Interviewer: The starting design is a nanobody, numbered sequentially along its chain: QLQLVESGGGLVQAGGSLRLSCTASGSYDDMGWFRQGPGKEREFVAYITSSDGNKYYADSVKGRFTISRDNAKNTLYLQMNSLKSEDTAVYYCAAIKFEIDFRTRVWGKGTRVTVSS

Its target is a bacterial AtuA-like ferredoxin-fold domain-containing protein, or possibly one domain of it: MRVMLHEVAHCRAGDKGDTSILSLFPFDDRHFADLEREVTTERVREHLAGQVRGEVVRYVLPKLCALQFRCRQALDGGVTTSLALDTHGKGMSSRLLAMEIELSG

Predicted starting complex, target first:
């Protein structure tokens, strides 16, 4: 079953230097395995290609039921400035949540 | 032991409104509403985060349902407007407490909502 990420997860964005940090949490724990399988670094990099220019590293945090992505050189001049200038000010978390994934049955 | 108690469910005609409440016995960070219709898997309905107060809704309820939270009363609400027969379900409250390196999730026992034509 194909769904948009925002139907099954929420995402918090932050930064540290030139690195954007995205933390992805399923609303329901039973979907964590689907998130881990479907939301790969490759897909995140491709999906965010207009906003991320460098390396994407994923951390799997099972006890927090979360995936964390660190996206280097995500924005020109810094996260705050680029987020304010990018389309609609939603930033990388809203963009990530527009990804489609497959839920296993 | 921390517990969640839902209330406000009942029988309502299509197009009507209903307000669900969920009172928590302890302190939680995030809270949300889920539902399980007849013969269906549990599905996400609405969620509110404690860190920034952001609200999230399933596409099927967006524009019709409103989640809110009264921290002084430790109570979560779901205002359901323009109800449809497909909203018939047992509605569950859930709460999440984040610890340093793990999280705890607690479910309520549910409150039944039936929407008749």
């Amino acid at each position: 079953m194909r769904v948009m990420l925002h139907e099954v997860a929420h995402c918090r964005a932050g930064d540290k230097g030139d690195t954007s940090i995205l933390s992805l949490f399923p609303f329901d724990d039973r979907h964590f395995a689907d998130l881990e399988r479907e939301v790969t670094t490759e897909r995140v990099r491709e999906h965010l290609a207009g906003q991320v220019r460098g390396e994407v590293v994923r951390y799997v945090l099972p006890k927090l039921c979360a995936l964390q992505f660190r996206c280097r050189q995500a924005l020109d001049g810094g996260v705050t400035t680029s987020l304010a200038l990018d389309t609609h000010g939603k930033g990388m978390s809203s963009r990530l949540l527009a990804m489609e994934i497959e839920l296993s049955g | 032991q921390l517990q969640l108690v839902e209330s406000g469910g009942g029988l309502v005609q299509a197009g009507g409104s209903l307000r669900l409440s969920c009172t928590a016995s302890g302190s939680y960070d995030d809270m949300g509403w889920f539902r399980q219709g007849p013969g269906k898997e549990r599905e996400f309905v609405a969620y509110i985060t404690s860190s920034d107060g952001n609200k999230y809704y399933a596409d099927s309820v967006k524009g019709r349902f409103t989640i809110s939270r009264d921290n002084a009363k430790n109570t979560l609400y779901l205002q359901m407007n323009s109800l449809k027969s497909e909203d018939t379900a047992v509605y569950y409250c859930a709460a999440i407490k984040f610890e340093i390196d793990f999280r705890t999730r607690v479910w309520g026992k549910g409150t039944r909502v039936t929407v008749s034509s």

How does the nanobody sit?

Designer: Its F34, F44, Y47 and Y56 gather around target F27, with both tyrosines also meeting target H10, while its F98 rests on target F25. Binder R103 and R105 each form a salt bridge to target D29. All structures and outcomes here are model predictions, untested by experiment.

Interviewer: What happens with Y47→E and F102→Y?

Designer: Predicted binding is greatly reduced. Y47 lies against target H10 and F27, and F102 against target K63, but the candidate has no reliable placement. Putting a charge on that aromatic patch may be costly, though the two edits cannot be separated.

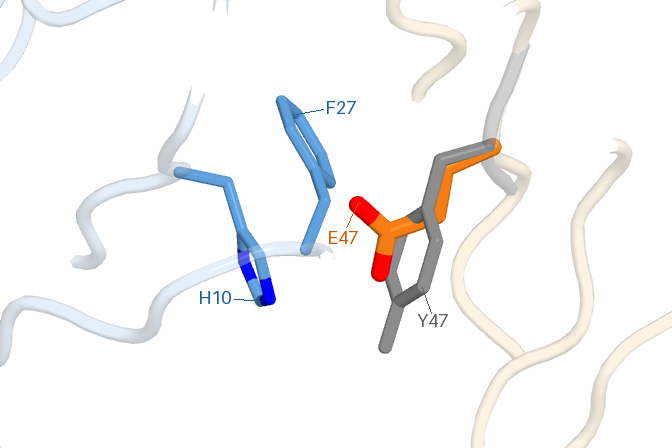
Y47→E beside target H10 and F27, with the old side chain gray, the new one orange and target residues blue. Only one of the repeated predictions is pictured each time, with dashes for its possible hydrogen bonds; the description keeps to bonds found in a majority of the models.

Interviewer: And R103→G with R105→K?

Designer: This is expected to be a much weaker binder. Besides pairing with target D29, R103 contacts target K63, L64 and C65, and R105 hydrogen-bonds to the backbone of target F27. No dependable pose emerges, perhaps because glycine has no side chain and lysine cannot match arginine's hydrogen bonding.

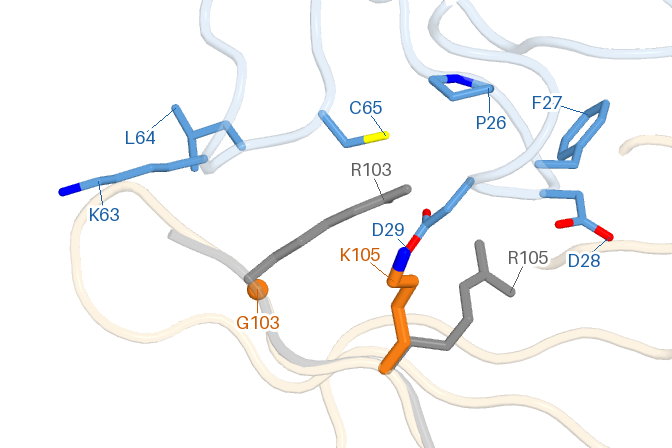
R103→G and R105→K near target F27, D29 and K63 to C65.

Interviewer: How about F98→V and R105→D?

Designer: Predicted binding falls sharply. The new contacts are uncertain, but valine lacks the ring that covers target F25, and aspartate would face a like charge in target D29.

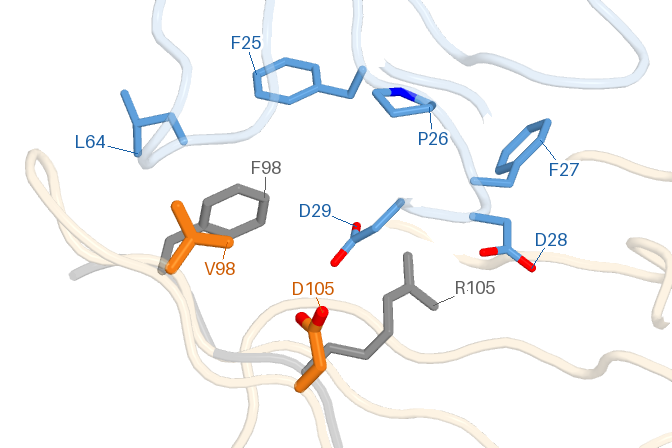
F98→V and R105→D with target F25, F27 and D29.

Interviewer: What does Y47→E do alongside R103→N?

Designer: Again, a far weaker binder is expected. The candidate cannot be placed with confidence. It gives up the ring on target H10 and F27, and short, neutral asparagine cannot keep the salt bridge to target D29.

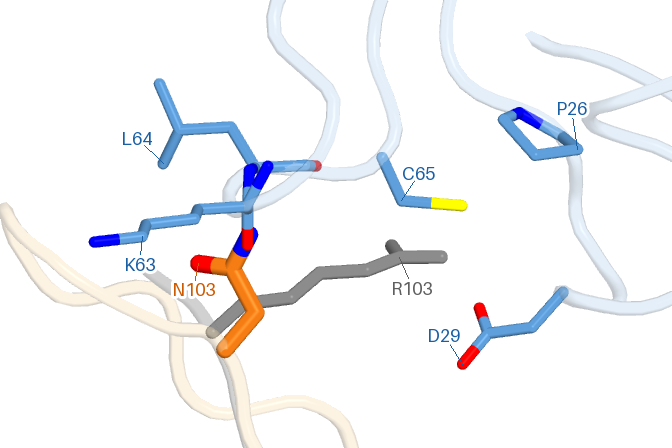
R103→N near target D29, K63, L64 and C65.

Interviewer: What about I96→V with E99→Y?

Designer: Predicted binding is improved, and both edits enter the working design. Position 96 has no consistent target contact with either side chain, and position 99 only grazes target L64 before and after. The contacts don't explain the gain.

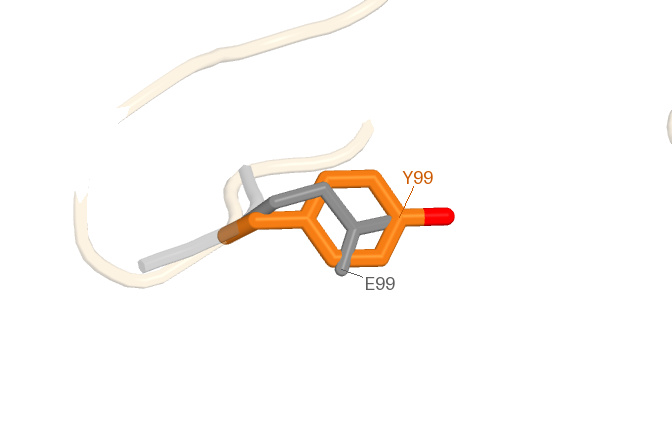
E99→Y, with no target residue close enough to be drawn.

Interviewer: How do K55→T and R105→I fare?

Designer: They greatly reduce predicted binding. Neither lysine nor threonine at 55 holds a lasting contact. Isoleucine at 105 merely brushes target F27 and D29, where arginine makes a hydrogen bond and a salt bridge, which probably accounts for part of the loss.

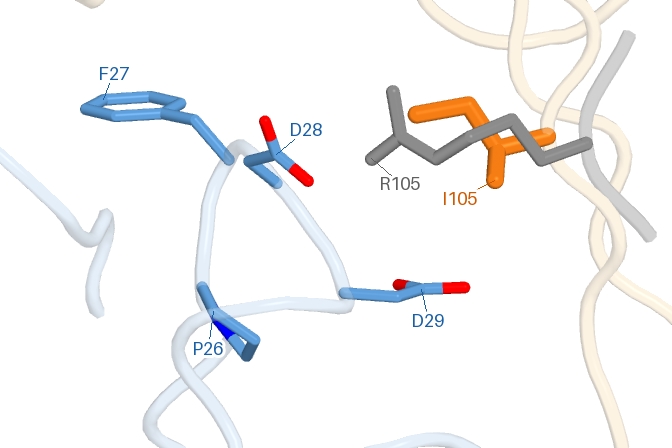
R105→I beside target P26 to D29.

Interviewer: And D30→L with R105→Q?

Designer: The candidate is expected to bind much more weakly. Binder D30 pairs with target R12, and binder R105 with target D29. Neutral replacements can form neither salt bridge, which may be why no convincing pose appears.

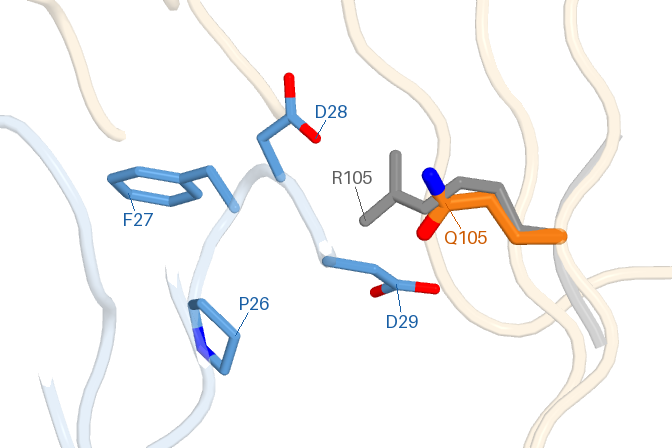
R105→Q near target F27 and D29.

Interviewer: What comes of T49→E and R103→Y?

Designer: A large reduction in predicted binding. T49 only skims target H10, whereas R103 bonds to target D29 and the backbone of target K63 and L64. The new arrangement is unresolved, but a rigid, uncharged ring seems a poor substitute for arginine.

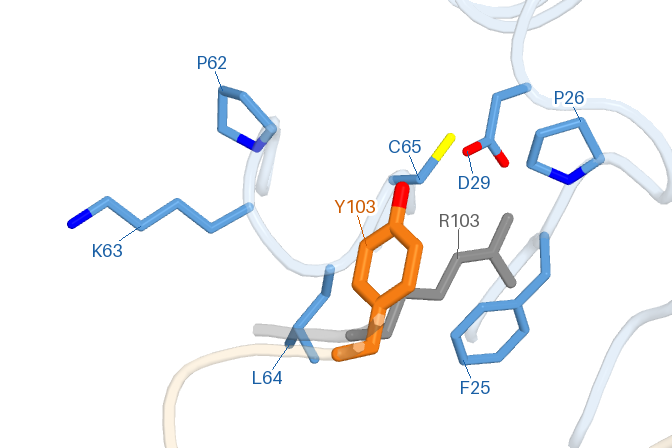
R103→Y among target F25, D29 and P62 to C65.

Interviewer: What about R105→I alone?

Designer: Predicted binding is reduced, so arginine stays. Its bonds to target F27 and D29 give way to faint contact with target H10 and F27. Binder F44 picks up target E7, and R103 exchanges target C65 for F25, apparently without making up the difference. The loss is smaller than with K55→T included, suggesting that edit has its own cost.

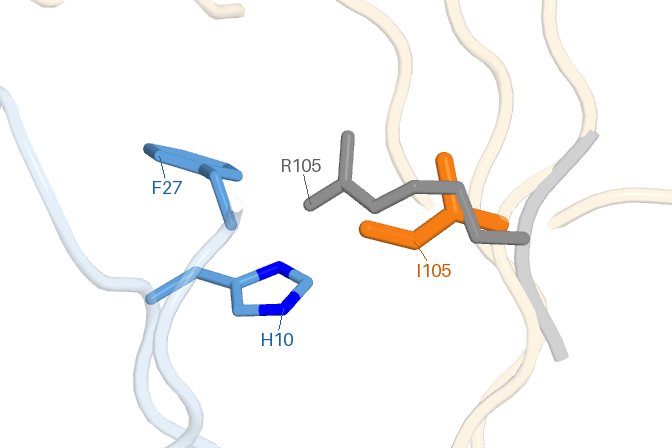
R105→I with target H10 and F27.

Interviewer: And R103→P alone?

Designer: It is expected to be a far weaker binder, and it has no trustworthy pose. Proline cannot pair with target D29. It also lacks a backbone NH and constrains the loop, which could disrupt the main-chain hydrogen bond to target K63.

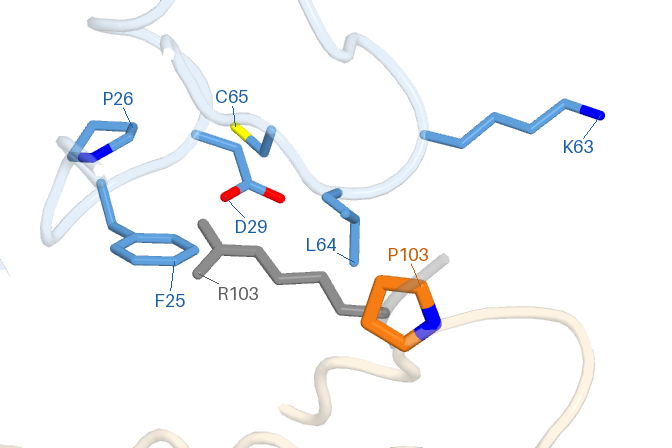
R103→P near target D29, K63, L64 and C65.

Interviewer: How does T49→L with F98→D turn out?

Designer: Predicted binding drops steeply. T49 sits at the edge of target H10 and F98 lies on target F25, while their replacements cannot be reliably located. Aspartate is an unlikely partner for that hydrophobic ring, though the bulkier leucine may contribute too.

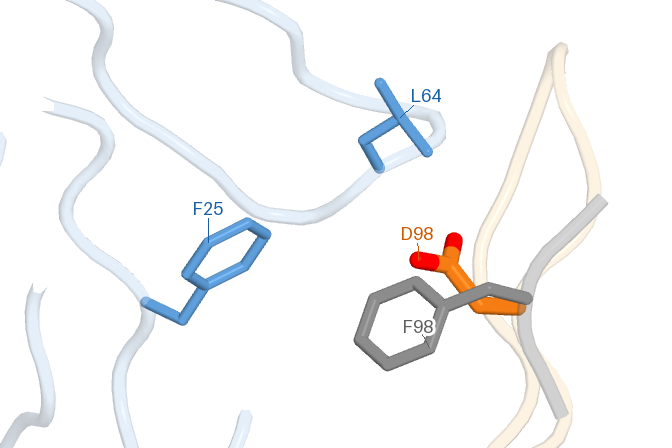
F98→D beside target F25 and L64.

Interviewer: What if S51→T accompanies R103→P?

Designer: Predicted binding is again greatly reduced. S51 has only marginal contact with target R12, and the candidate's placement is uncertain. Proline alone causes a large loss, and threonine does not rescue it.

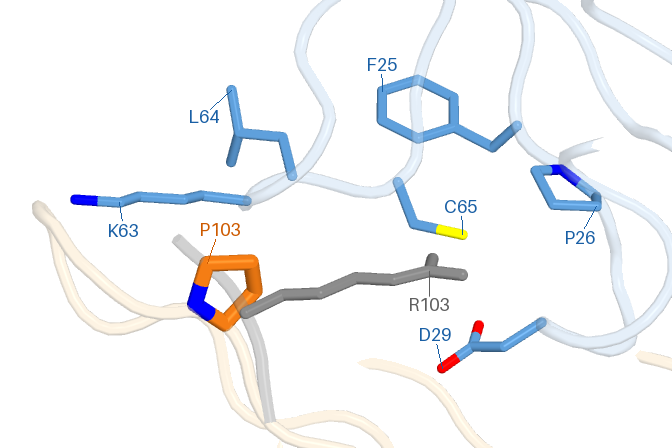
R103→P with target F25, D29 and K63 to C65.

Interviewer: And I100→V with R105→V?

Designer: A much weaker binder is expected. I100 just grazes target L64, so losing the bonds from R105 to target F27 and D29 is the likelier cause, although there is no firm pose to check that against.

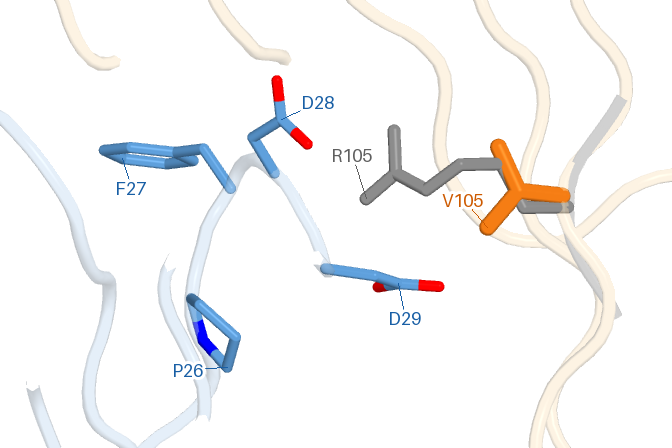
R105→V near target P26 to D29.

Interviewer: What happens with Y47→W and F102→G?

Designer: This is expected to be a stronger binder, and it becomes the working design. Tryptophan keeps the packing on target H10 and F27, while position 102 leaves target K63 and lightly touches target R12 and F25. The nanobody shifts: F44 gains target E7, Y56 gains target H6 and L97, and R42 loses its bonds to target D28 and R30, along with its like-charge approach to the latter. A broader ring and a more flexible loop may allow this seating, but neither edit can be credited alone.

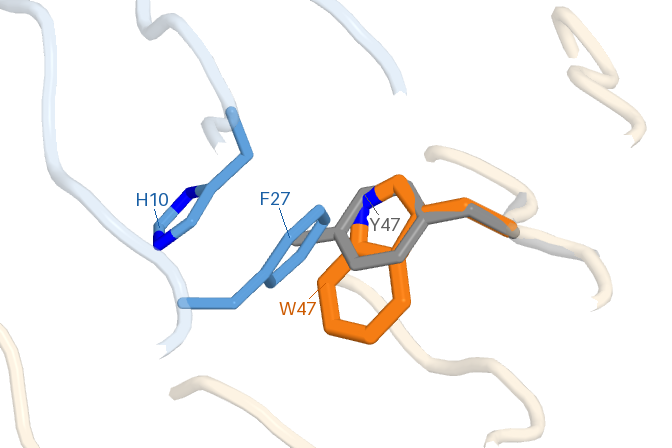
Y47→W against target H10 and F27.

Interviewer: What does R105→I do on this working design?

Designer: Predicted binding is improved, and the edit is kept. Isoleucine again gives up the salt bridge and hydrogen bond, retaining only a light touch on target F27. But binder R103 now gains a hydrogen bond to target H10, and F44 reaches target H6. The shifted pose seems to depend less on target D29, which could explain why the same edit has the opposite result here.

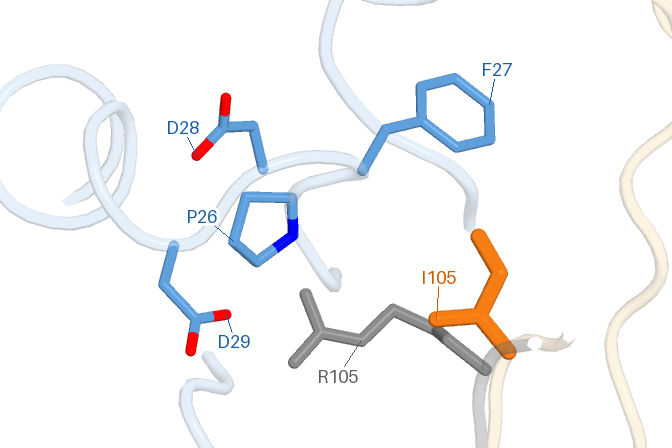
R105→I alongside target P26, F27, D28 and D29.

Interviewer: How about Y56→L with V96→H?

Designer: Predicted binding is heavily reduced. By now Y56 nestles against target H6, S94 and L97, and V96 against target H10. The candidate has no credible pose. Leucine may cover too little of the first patch, or the larger, polar histidine may crowd the second.

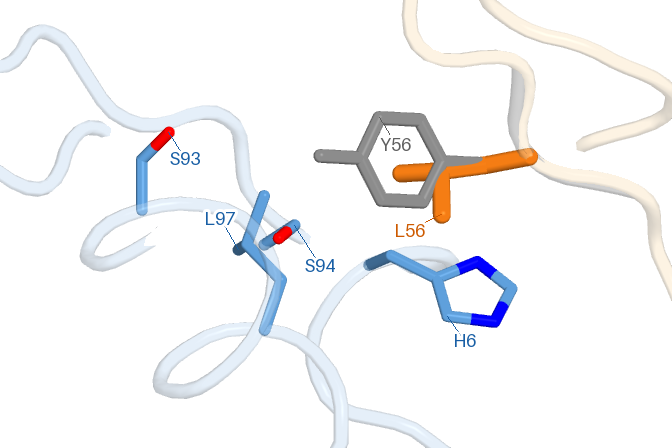
Y56→L near target H6, S93, S94 and L97.

Interviewer: And R103→K with I105→R?

Designer: That is expected to be a much weaker binder. R103 lies on target H10 and F25, hydrogen-bonding to that histidine and the backbone of target P26. Lysine instead goes to target D29, L64 and C65, while R105 recovers its bonds to target F27 and D29. The pose moves, separating binder F44 from target H6, Y56 from target S94, and Y99 from target R12. The added salt bridges apparently fail to repay the lost packing and hydrogen bonds.

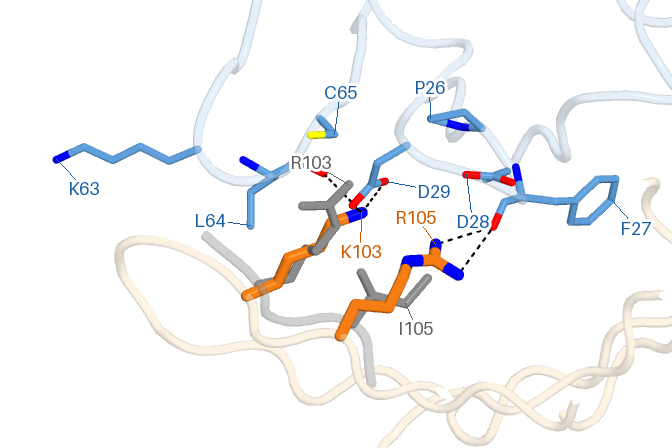
R103→K and I105→R with target F27, D29, L64 and C65.

Interviewer: Which design is best overall?

Designer: The one carrying Y47→W, I96→V, E99→Y, F102→G and R105→I. It has a confidently modelled interface and is expected to be a much stronger binder than the start. Its sequence is: QLQLVESGGGLVQAGGSLRLSCTASGSYDDMGWFRQGPGKEREFVAWITSSDGNKYYADSVKGRFTISRDNAKNTLYLQMNSLKSEDTAVYYCAAVKFYIDGRTIVWGKGTRVTVSS

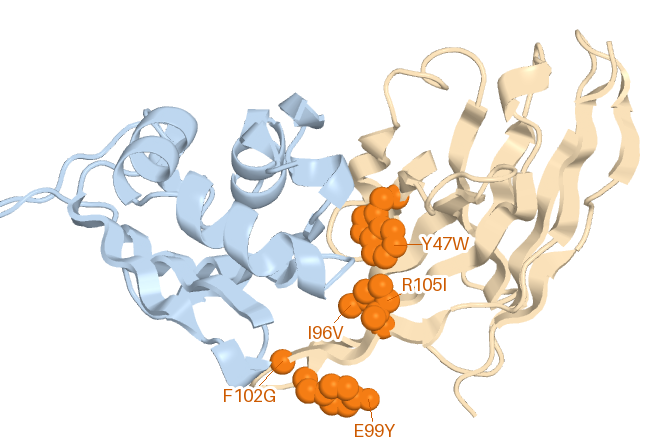
The whole final complex, with the target pale blue, the binder pale orange and side chains that differ from the start as orange spheres.

Interviewer: What does this target want from a binder?

Designer: The predictions favor aromatic cover over target H10, F25 and F27, supplied by binder F34, F44, W47 and F98, with a compact V96 beside the histidine. Binder Y56 extends that cover to the target's helical residues H6, S94 and L97. At binder position 103 they favor arginine, which both packs and hydrogen-bonds, and every candidate replacing it fares far worse, though only proline is tried alone. Binder E41 adds a salt bridge to target R30, and Y99 a backbone hydrogen bond to target R12.

They argue against acidic replacements for the binder's rings at 47 and 98, although that evidence comes from paired edits. They also argue against adding salt bridges at the expense of overall fit. Binder position 105 depends on its surroundings: arginine is favored in the starting pose, and isoleucine once W47 and G102 are in place.